Q: The target is the Doc toxin (death on curing protein) from Gammaproteobacteria.

Target sequence: MKVVLLPFAKEDLLEIKYYLSKESPQATKIVGQKIKKSLSLLSENPYIGTIKEDGDILEWHIPGIPYTLPYRIINNQIQVLRVFHEAQNKPSKWELNQN

Starting nanobody, numbered sequentially along the chain: QVQLVESGGGLVQPGGSLRLSCAASGFTFSNYNMNWYRQVPGQGLEWVTSILKSGETYYADSVKGRFTVSRDNPKSTVSLQMNSLKPEDTGVYYCMAVRVPPNLTPHWGQGTQVTVSS

Computed backbone of the complex, before any changes:
């Protein structure tokens, strides 16, 4: 199933890469590899995330790093809404409209 | 007539072990990825582990090293060995099947209760 990063998720990835590249090239590589593996895993097994009470949003907690991928399955696609750092305050709901 | 039936739940003391089983019927089991979920009050269904049709396994960080998922395609079963159980592992455990290539209609079992309490 095709994985689509919505605009906020793309911006999150750029910010993560910028932040980590300043701290450690090794951390940047490790985090990048784990995010890529998670996106590939979601493509192969879309229902691997925790299903939220609304039933429309799933959350994949990326193993080994403090990041969560909120996503939904719509139009035969996996839409990744954010790449969220788990130390931040989670919003009450994820923004679906990202124009 | 797709059917998934979980069994093996029960009451166990902290540090104990349980083995859950999920018997599948009504579909070609070898074409499916198999998943275990557990009911988390107020937070929806928490993903626990997956075993893909390839045999590759994935675990939530909260259970990694303690739980082991396996499948037996000839018997159309998936099993979950749960060791070193903790009170936070208490819940209703559901087996779930998704066809490969994925469709949007997962099949769910009825659930089996696991209670970890002294």
């Amino acid at each position: 199933m095709k994985v689509v990063l919505l605009p906020f998720a793309k911006e999150d990835l750029l910010e993560i890469k910028y932040y980590l590249s300043k701290e450690s090239p090794q951390a940047t590589k490790i985090v990048g590899q784990k995010i890529k593996k998670s996106l590939s895993l979601l493509s192969e097994n879309p229902y691997i995330g925790t299903i939220k009470e609304d039933g429309d949003i799933l959350e994949w907690h990326i193993p080994g790093i403090p990041y969560t991928l909120p996503y939904r399955i719509i139009n035969n696609q996996i839409q990744v809404l954010r790449v969220f750092h788990e130390a931040q305050n989670k919003p009450s709901k994820w923004e679906l409209n990202q124009n | 007539q797709v059917q998934l039936v979980e069994s093996g739940g029960g009451l166990v003391q902290p540090g104990g072990s349980l083995r859950l089983s999920c018997a599948a019927s009504g579909f070609t089991f070898s074409n499916y990825n198999m998943n275990w979920y557990r009911q988390v009050p107020g937070q929806g269904l928490e993903w626990v582990t997956s075993i893909l049709k390839s045999g590759e396994t994935y675990y939530a960080d909260s259970v990694k090293g303690r739980f082991t998922v396996s499948r037996d395609n000839p018997k159309s079963t998936v099993s979950l060995q749960m060791n070193s159980l903790k009170p936070e592992d208490t819940g209703v455990y559901y087996c779930m099947a998704v066809r490969v290539p994925p469709n949007l209609t997962p099949h769910w079992g009825q659930g089996t209760q696991v209670t970890v309490s002294s």

A: All structures and binding changes here come from computational predictions of the interface, not from measurements.

Q: How does binding shift, if at all, with P102L and P106L?

A: It is predicted to shift upward, making this candidate the incumbent. In the binder's CDR3, Pro102 rests against the target's Met1 and Pro46, whereas Leu102 only grazes Met1, and neighbouring Asn103 takes up the Pro46 contact. Leu106 lies against the target's Tyr47, as the proline does. These contacts don't readily explain the gain.

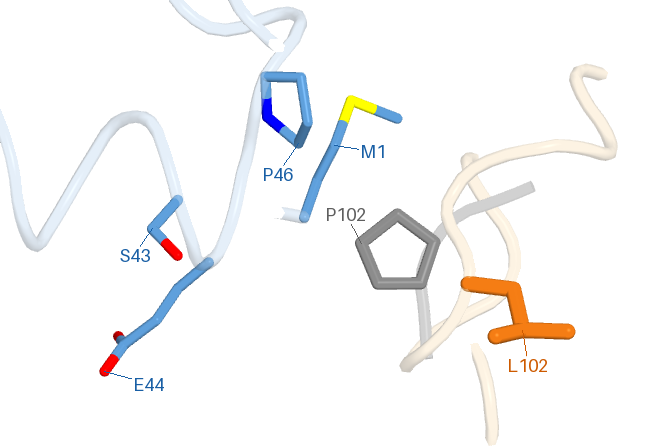
P102L near the target's Met1, Ser43, Glu44 and Pro46, with the old side chain gray, the new one orange and target residues blue. Dashes in these pictures mark polar contacts in a single prediction; only those that persist from model to model count as bonds in the text.

Q: Would you expect L52F to help the binder engage the target?

A: Yes, a large gain is predicted, and it is carried forward. Leu52 in CDR2 touches only the target's Asn45, while Phe52 also reaches Leu41, Glu44 and Ile48. The broad ring probably covers this partly hydrophobic patch more fully.

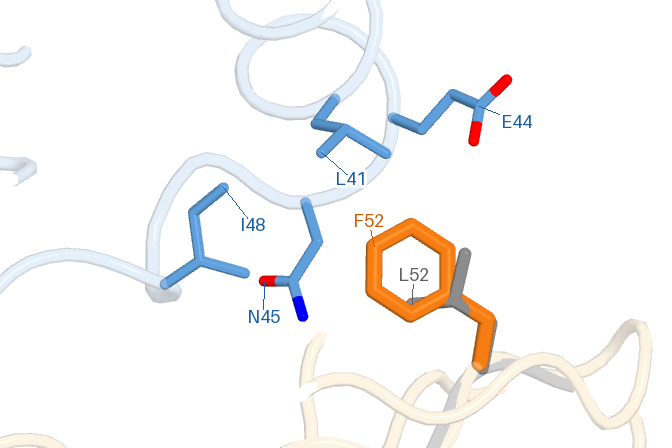
L52F with the target's Leu41, Glu44, Asn45 and Ile48.

Q: With V100T, P101N and L102P, is binding tightened or loosened?

A: Tightened, by the look of the prediction, so all three enter the incumbent. In CDR3, Thr100 keeps valine's contacts with the target's Met1 and Pro46. Position 101 has no steady contact either way, and restoring Pro102 gives up a backbone hydrogen bond to the target's Asn76. The binder's Trp47 gains one to the target's Ile48 backbone. No single substitution can take the credit.

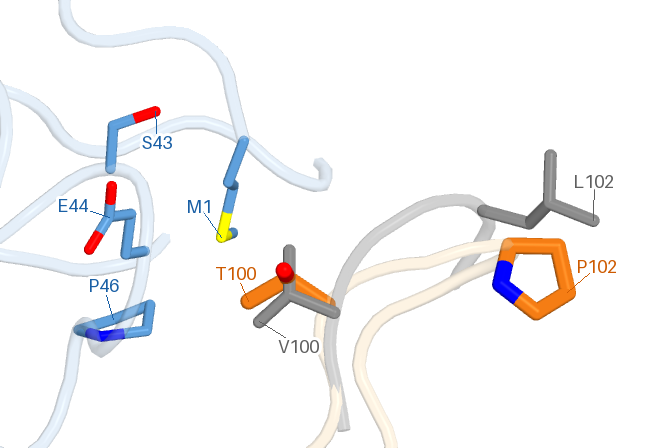
V100T and L102P near the target's Met1, Ser43, Glu44 and Pro46.

Q: Would Y58F with L104V compromise the binder's hold?

A: Yes, severely, according to the model. Tyr58 in CDR2 lies against the target's Leu41 and Ile48, but Phe58 keeps only Leu41. In CDR3, Val104 touches the target's Met1 as leucine does, though the binder's Thr100 loses it. The missing hydroxyl or the shorter side chain could be responsible.

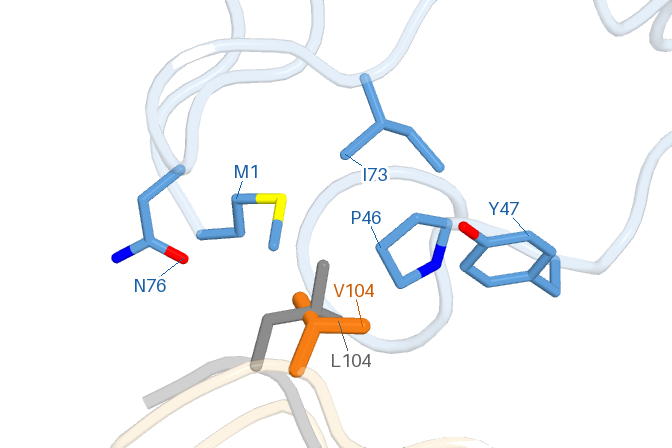
L104V near the target's Met1, Pro46, Tyr47, Ile73 and Asn76.

Q: How does binding shift with N35L, T100N and L106W?

A: Sharply downward in the prediction, with no reliable binding arrangement. The incumbent's Asn35, in CDR1, hydrogen-bonds to the target's Asn45, which a leucine side chain cannot do. That is a plausible cause, but the binder's contacts at positions 100 and 106 are also at stake.

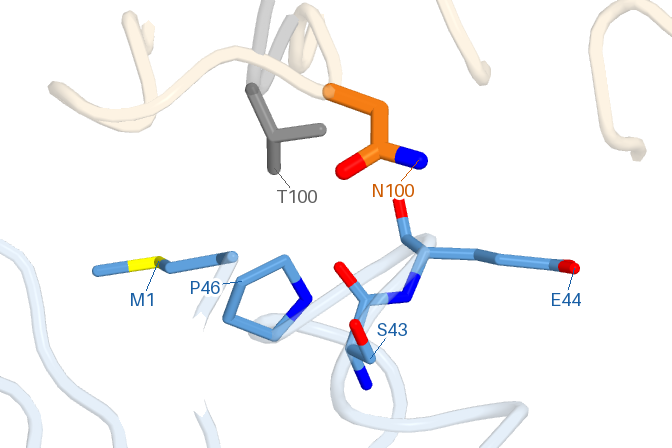
T100N laid onto the earlier design's pose, near the target's Met1, Ser43, Glu44 and Pro46.

Q: Should T57I help engagement?

A: No, predicted engagement seems unaffected, and the incumbent stays. Neither side chain at this CDR2 position makes steady contact with the target. A salt bridge appears between the binder's Glu56 and the target's Lys37, without evident benefit.

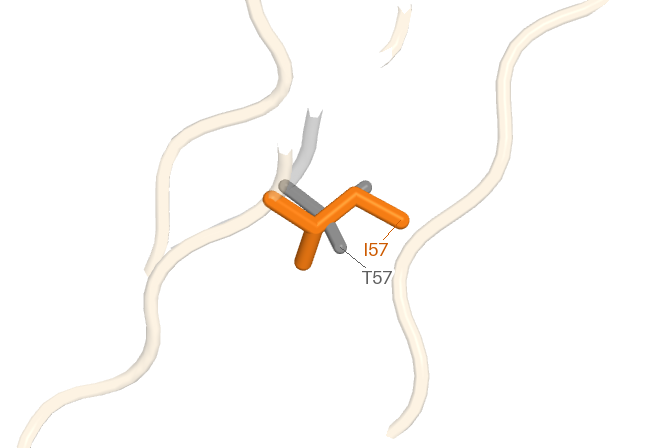
T57I, with no target residue close enough to be drawn.

Q: Do N35E, Y58F and V98D tighten or loosen binding?

A: They loosen it greatly in the model, which cannot place the binder with confidence. The incumbent's Asn35 bonds to the target's Asn45, its Tyr58 covers Leu41 and Ile48, and its Val98 brushes Asn45, Pro46 and Tyr47. Burying new negative charges against this uncharged loop may be costly, though Y58F clouds the attribution.

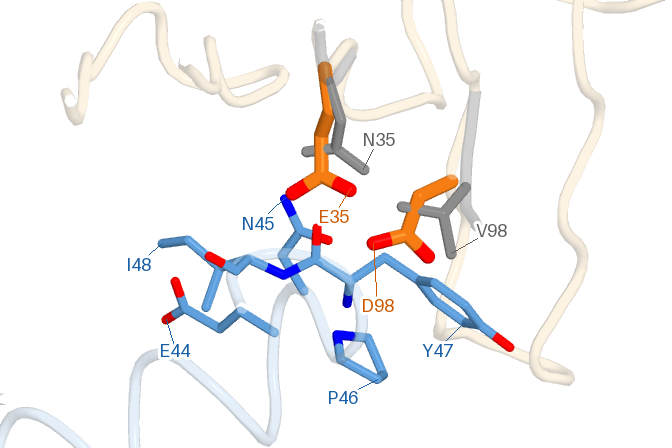
N35E and V98D laid onto the earlier design's pose, beside the target's Glu44, Asn45, Pro46, Tyr47 and Ile48.

Q: Is N33R likely to compromise the hold?

A: Yes, a large loss is predicted, and no dependable pose emerges. Asn33 in CDR1 hydrogen-bonds to the backbone of the target's Glu44 and nestles against Asn45. Arginine might seem a good partner for a glutamate, but it is probably too long to preserve this close backbone contact.

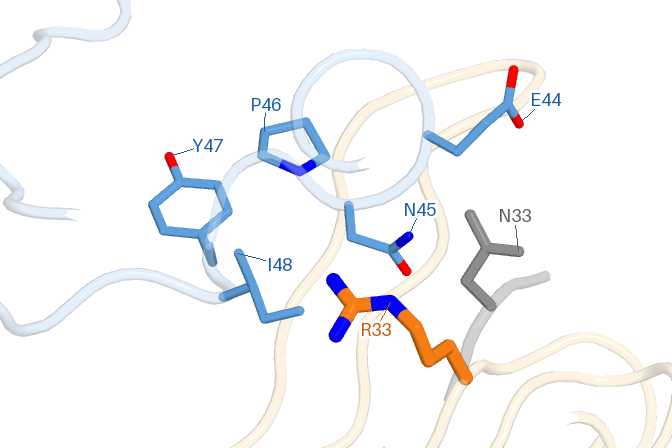
N33R with the target's Glu44, Asn45, Pro46, Tyr47 and Ile48.

Q: Which way does binding shift with N33Q and L106P?

A: Far downward, the model predicts, again without a trustworthy pose. Glutamine keeps the amide that the binder's Asn33 offers the target's Glu44 backbone, but on a longer arm. Since Pro106 sits against the target's Tyr47 in the starting design, extra length at position 33 is the likelier culprit.

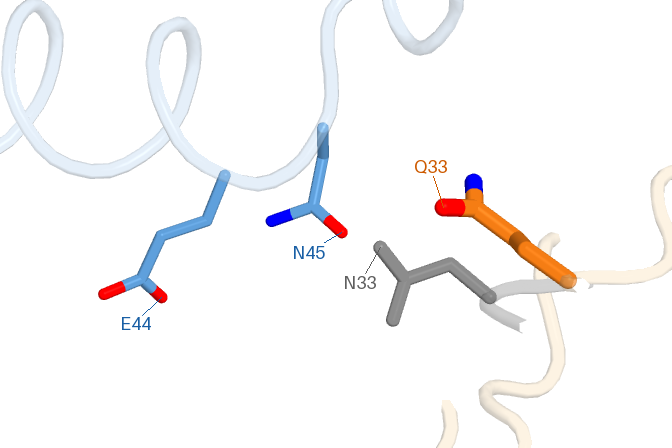
N33Q with the target's Glu44 and Asn45.

Q: Would you expect S50H to help?

A: No, it should hinder engagement badly. Ser50 in CDR2 only skims the target's Asn45 and Ile48. With histidine, the modelled binder takes a different pose, where His50 hydrogen-bonds to the target's Glu11 and touches Leu14. The original site probably lacks room for the ring.

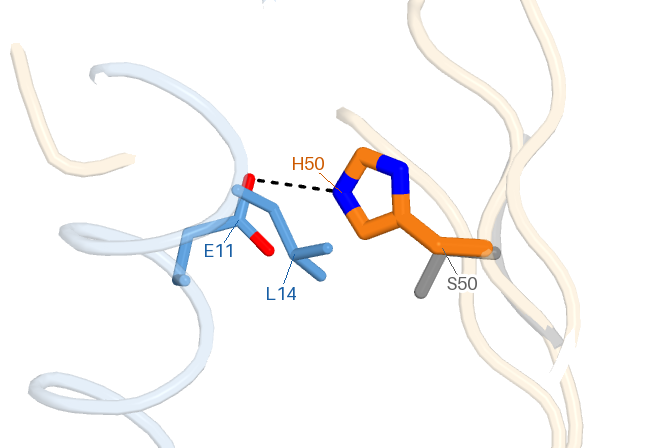
S50H with the old binder laid onto the new pose, near the target's Glu11 and Leu14.

Q: With T100F, is binding tighter or looser?

A: Much looser, by the look of the model. Phe100 keeps threonine's contacts with the target's Met1 and Pro46 and adds Glu44, but the binder's Asn33 no longer rests on the target's Asn45. The bulky ring may disturb the fit nearby despite touching more of the target.

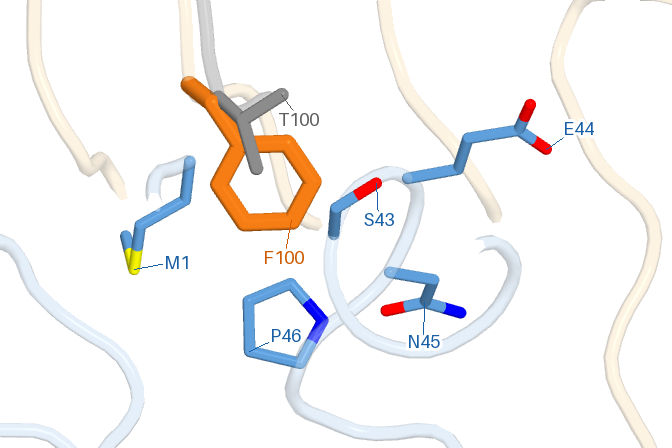
T100F with the target's Met1, Ser43, Glu44, Asn45 and Pro46.

Q: Would T100V with L104I compromise the hold?

A: Unlikely; the predicted hold stays about the same, so the incumbent remains. Val100 keeps the target's Pro46 but loses Met1. Ile104 retains Met1, adds the target's Tyr47 and makes a backbone hydrogen bond to Asn76. These similarly sized replacements seem to trade contacts evenly.

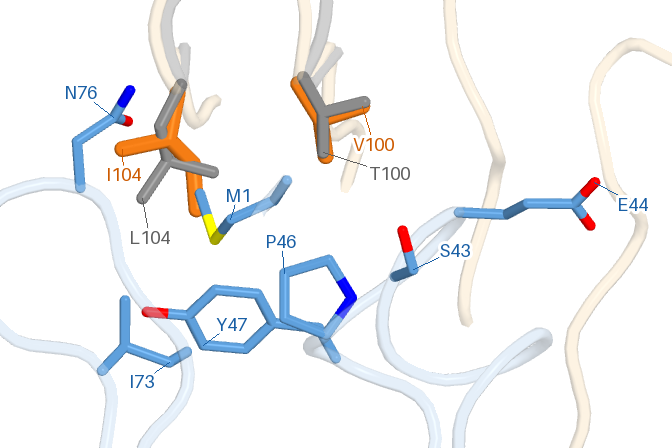
L104I and T100V near the target's Met1, Ser43, Glu44, Pro46, Tyr47, Ile73 and Asn76.

Q: How does binding shift with F52G, L104F and L106Q?

A: Predicted binding falls steeply, leaving no convincing pose. Glycine removes the ring covering the target's Leu41, Glu44, Asn45 and Ile48, probably the main loss. The binder's leucines against the target's Met1 and Tyr47 change too, and may contribute.

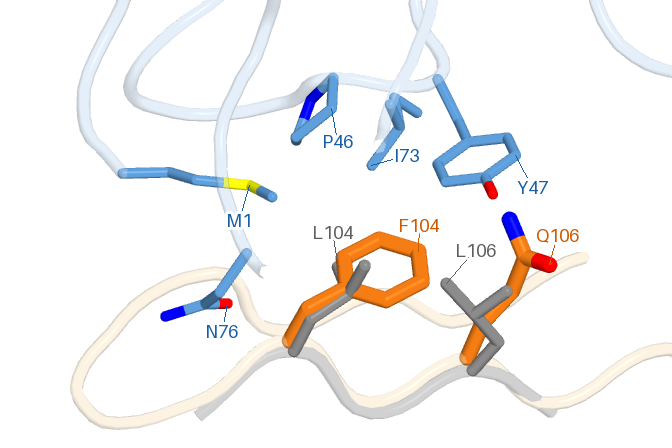
L104F and L106Q laid onto the earlier design's pose, near the target's Met1, Pro46, Tyr47, Ile73 and Asn76.

Q: Should S50Q and F52Y help the binder engage?

A: No, they are expected to hinder it greatly, and the pose becomes uncertain. Glutamine enlarges the binder's Ser50 beside the target's Asn45 and Ile48, while tyrosine adds a hydroxyl to the ring against Leu41 and Ile48. Crowding at position 50 would fit the histidine result, but either substitution could be at fault.

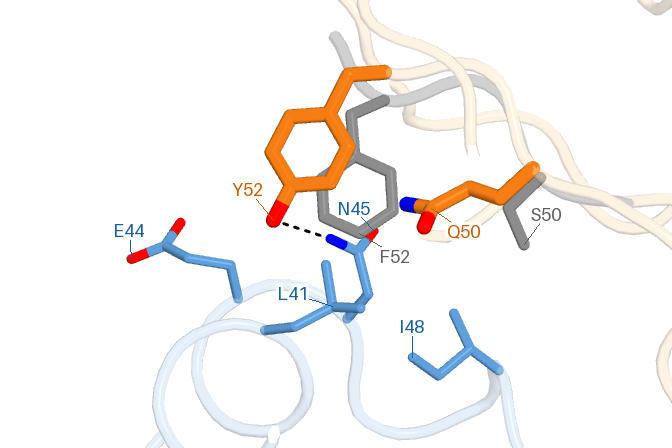
F52Y and S50Q with the target's Leu41, Glu44, Asn45 and Ile48.

Q: Does L106E tighten or loosen binding?

A: Seemingly neither, in the prediction, and it is not kept. Glu106 lies against the target's Tyr47 as leucine does and adds a hydrogen bond to it. That bond may merely repay the cost of drawing a charge out of water.

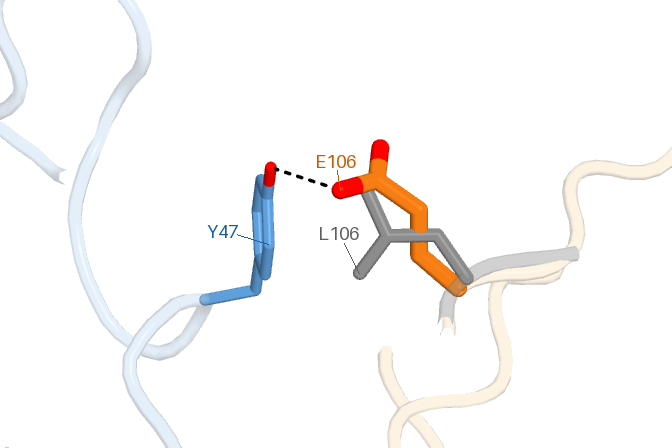
L106E with the target's Tyr47.

Q: Are S50Y and M96F likely to compromise the hold?

A: Yes, the computed loss is large, with no settled pose. Tyrosine puts another big side chain into the binder's position 50, beside the target's Asn45 and Ile48. Phenylalanine replaces the flexible Met96 of CDR3 against the target's Tyr47. Either ring might crowd the interface.

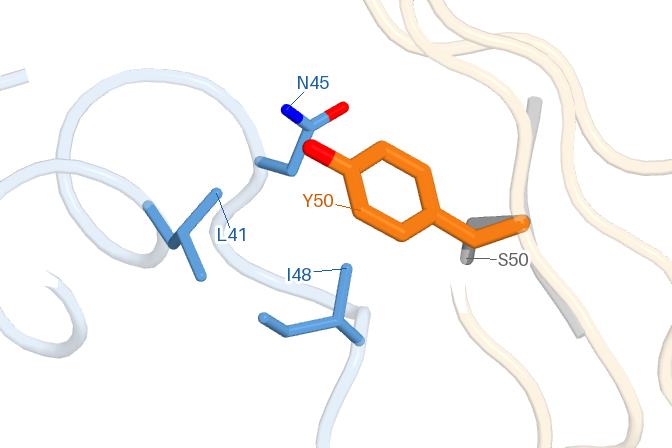
S50Y with the target's Leu41, Asn45 and Ile48.

Q: What shift comes with F52D, T100P and L106F?

A: A large downward one is predicted, and the binder has no clear placement. Aspartate swaps the ring over the target's Leu41 and Ile48 for a negative charge near its Glu44, which seems a poor match. The binder's changes beside the target's Pro46 and Tyr47 cannot be judged separately.

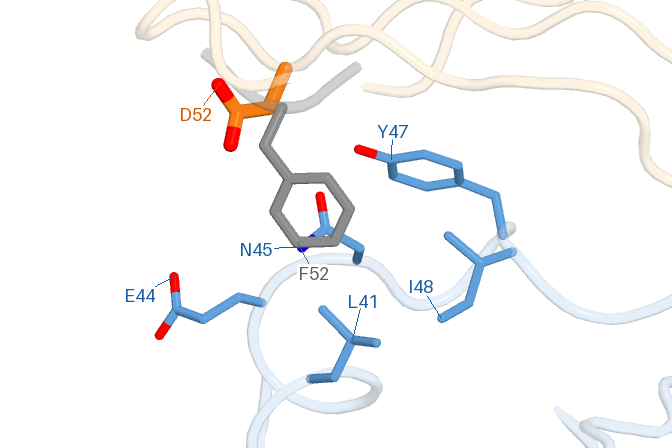
F52D with the target's Leu41, Glu44, Asn45, Tyr47 and Ile48.

Q: Would you expect Y58F, L104K and L106Q to help?

A: No, modelled engagement suffers heavily, without a credible pose. The binder's Tyr58, against the target's Leu41 and Ile48, loses its hydroxyl, and polar side chains replace the leucines against Met1 and Tyr47. Every candidate with Y58F is predicted to fare much worse, although it never appears alone.

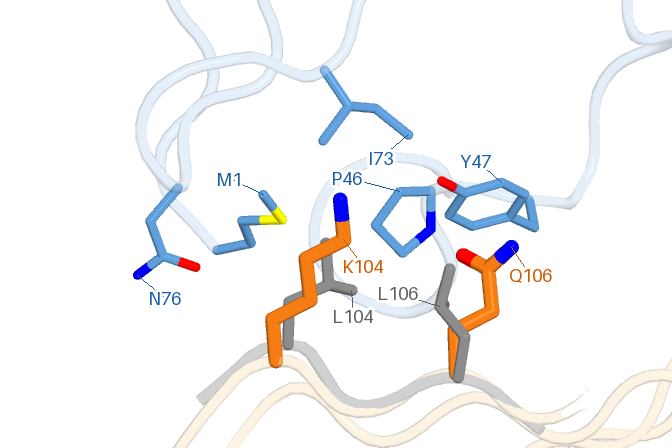
L104K and L106Q laid onto the earlier design's pose, near the target's Met1, Pro46, Tyr47, Ile73 and Asn76.

Q: With T100V, L104I and L106P, is binding tightened or loosened?

A: Apparently neither, by the prediction, so the incumbent stands. Val100 keeps the target's Pro46 and exchanges Met1 for Glu44, Ile104 holds Met1 and adds a backbone hydrogen bond to Asn76, and Pro106 stays on Tyr47. The binder's Tyr58 loses the target's Ile48, so the gains and losses may cancel.

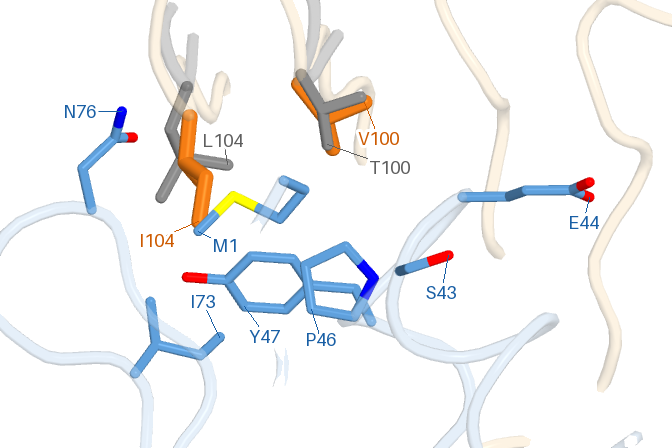
L104I and T100V beside the target's Met1, Ser43, Glu44, Pro46, Tyr47, Ile73 and Asn76.

Q: Which design is best overall?

A: The third candidate, which differs from the start by L52F, V100T, P101N and P106L. It is predicted to bind far better, with a confidently modelled interface.

Its sequence: QVQLVESGGGLVQPGGSLRLSCAASGFTFSNYNMNWYRQVPGQGLEWVTSIFKSGETYYADSVKGRFTVSRDNPKSTVSLQMNSLKPEDTGVYYCMAVRTNPNLTLHWGQGTQVTVSS

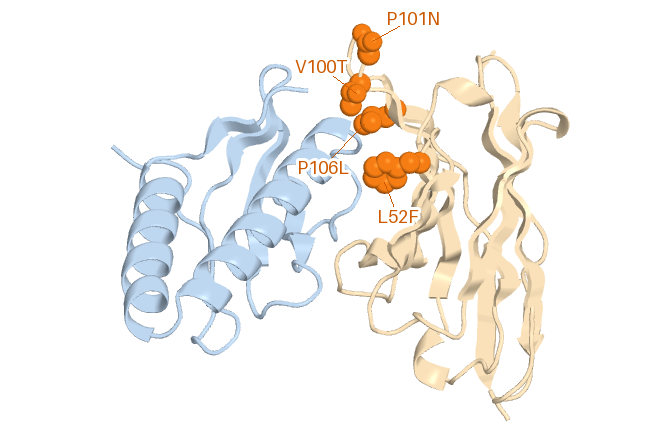
The whole final complex, with the target pale blue, the binder pale orange and side chains that differ from the start as orange spheres.

Q: What does this target want from a binder?

A: The predictions favor a close fit along the target's stretch from Leu41 to Ile51. The clearest gain comes from phenylalanine at binder position 52, covering the target's Leu41 and Ile48 alongside the binder's Tyr58. They also favor short amides at 33 and 35, bonding to the target's Glu44 backbone and Asn45, and a small serine at 50.

The binder's framework residues Tyr37, Leu45, Trp47 and Trp108, never varied, supply hydrophobic contact around the target's Ile48 to Ile51, and all but Trp108 hydrogen-bond to its backbone. In CDR3, the predictions favor threonine or valine at 100 against the target's Pro46, leucine or isoleucine at 104 against Met1, and keeping Met96 against Tyr47. Position 106 tolerates leucine, proline or glutamate.

They argue against longer side chains at 33, bulk at 50 or 100 and, less certainly, removing the ring at 52, the hydroxyl at 58, or adding acids at 35 and 98.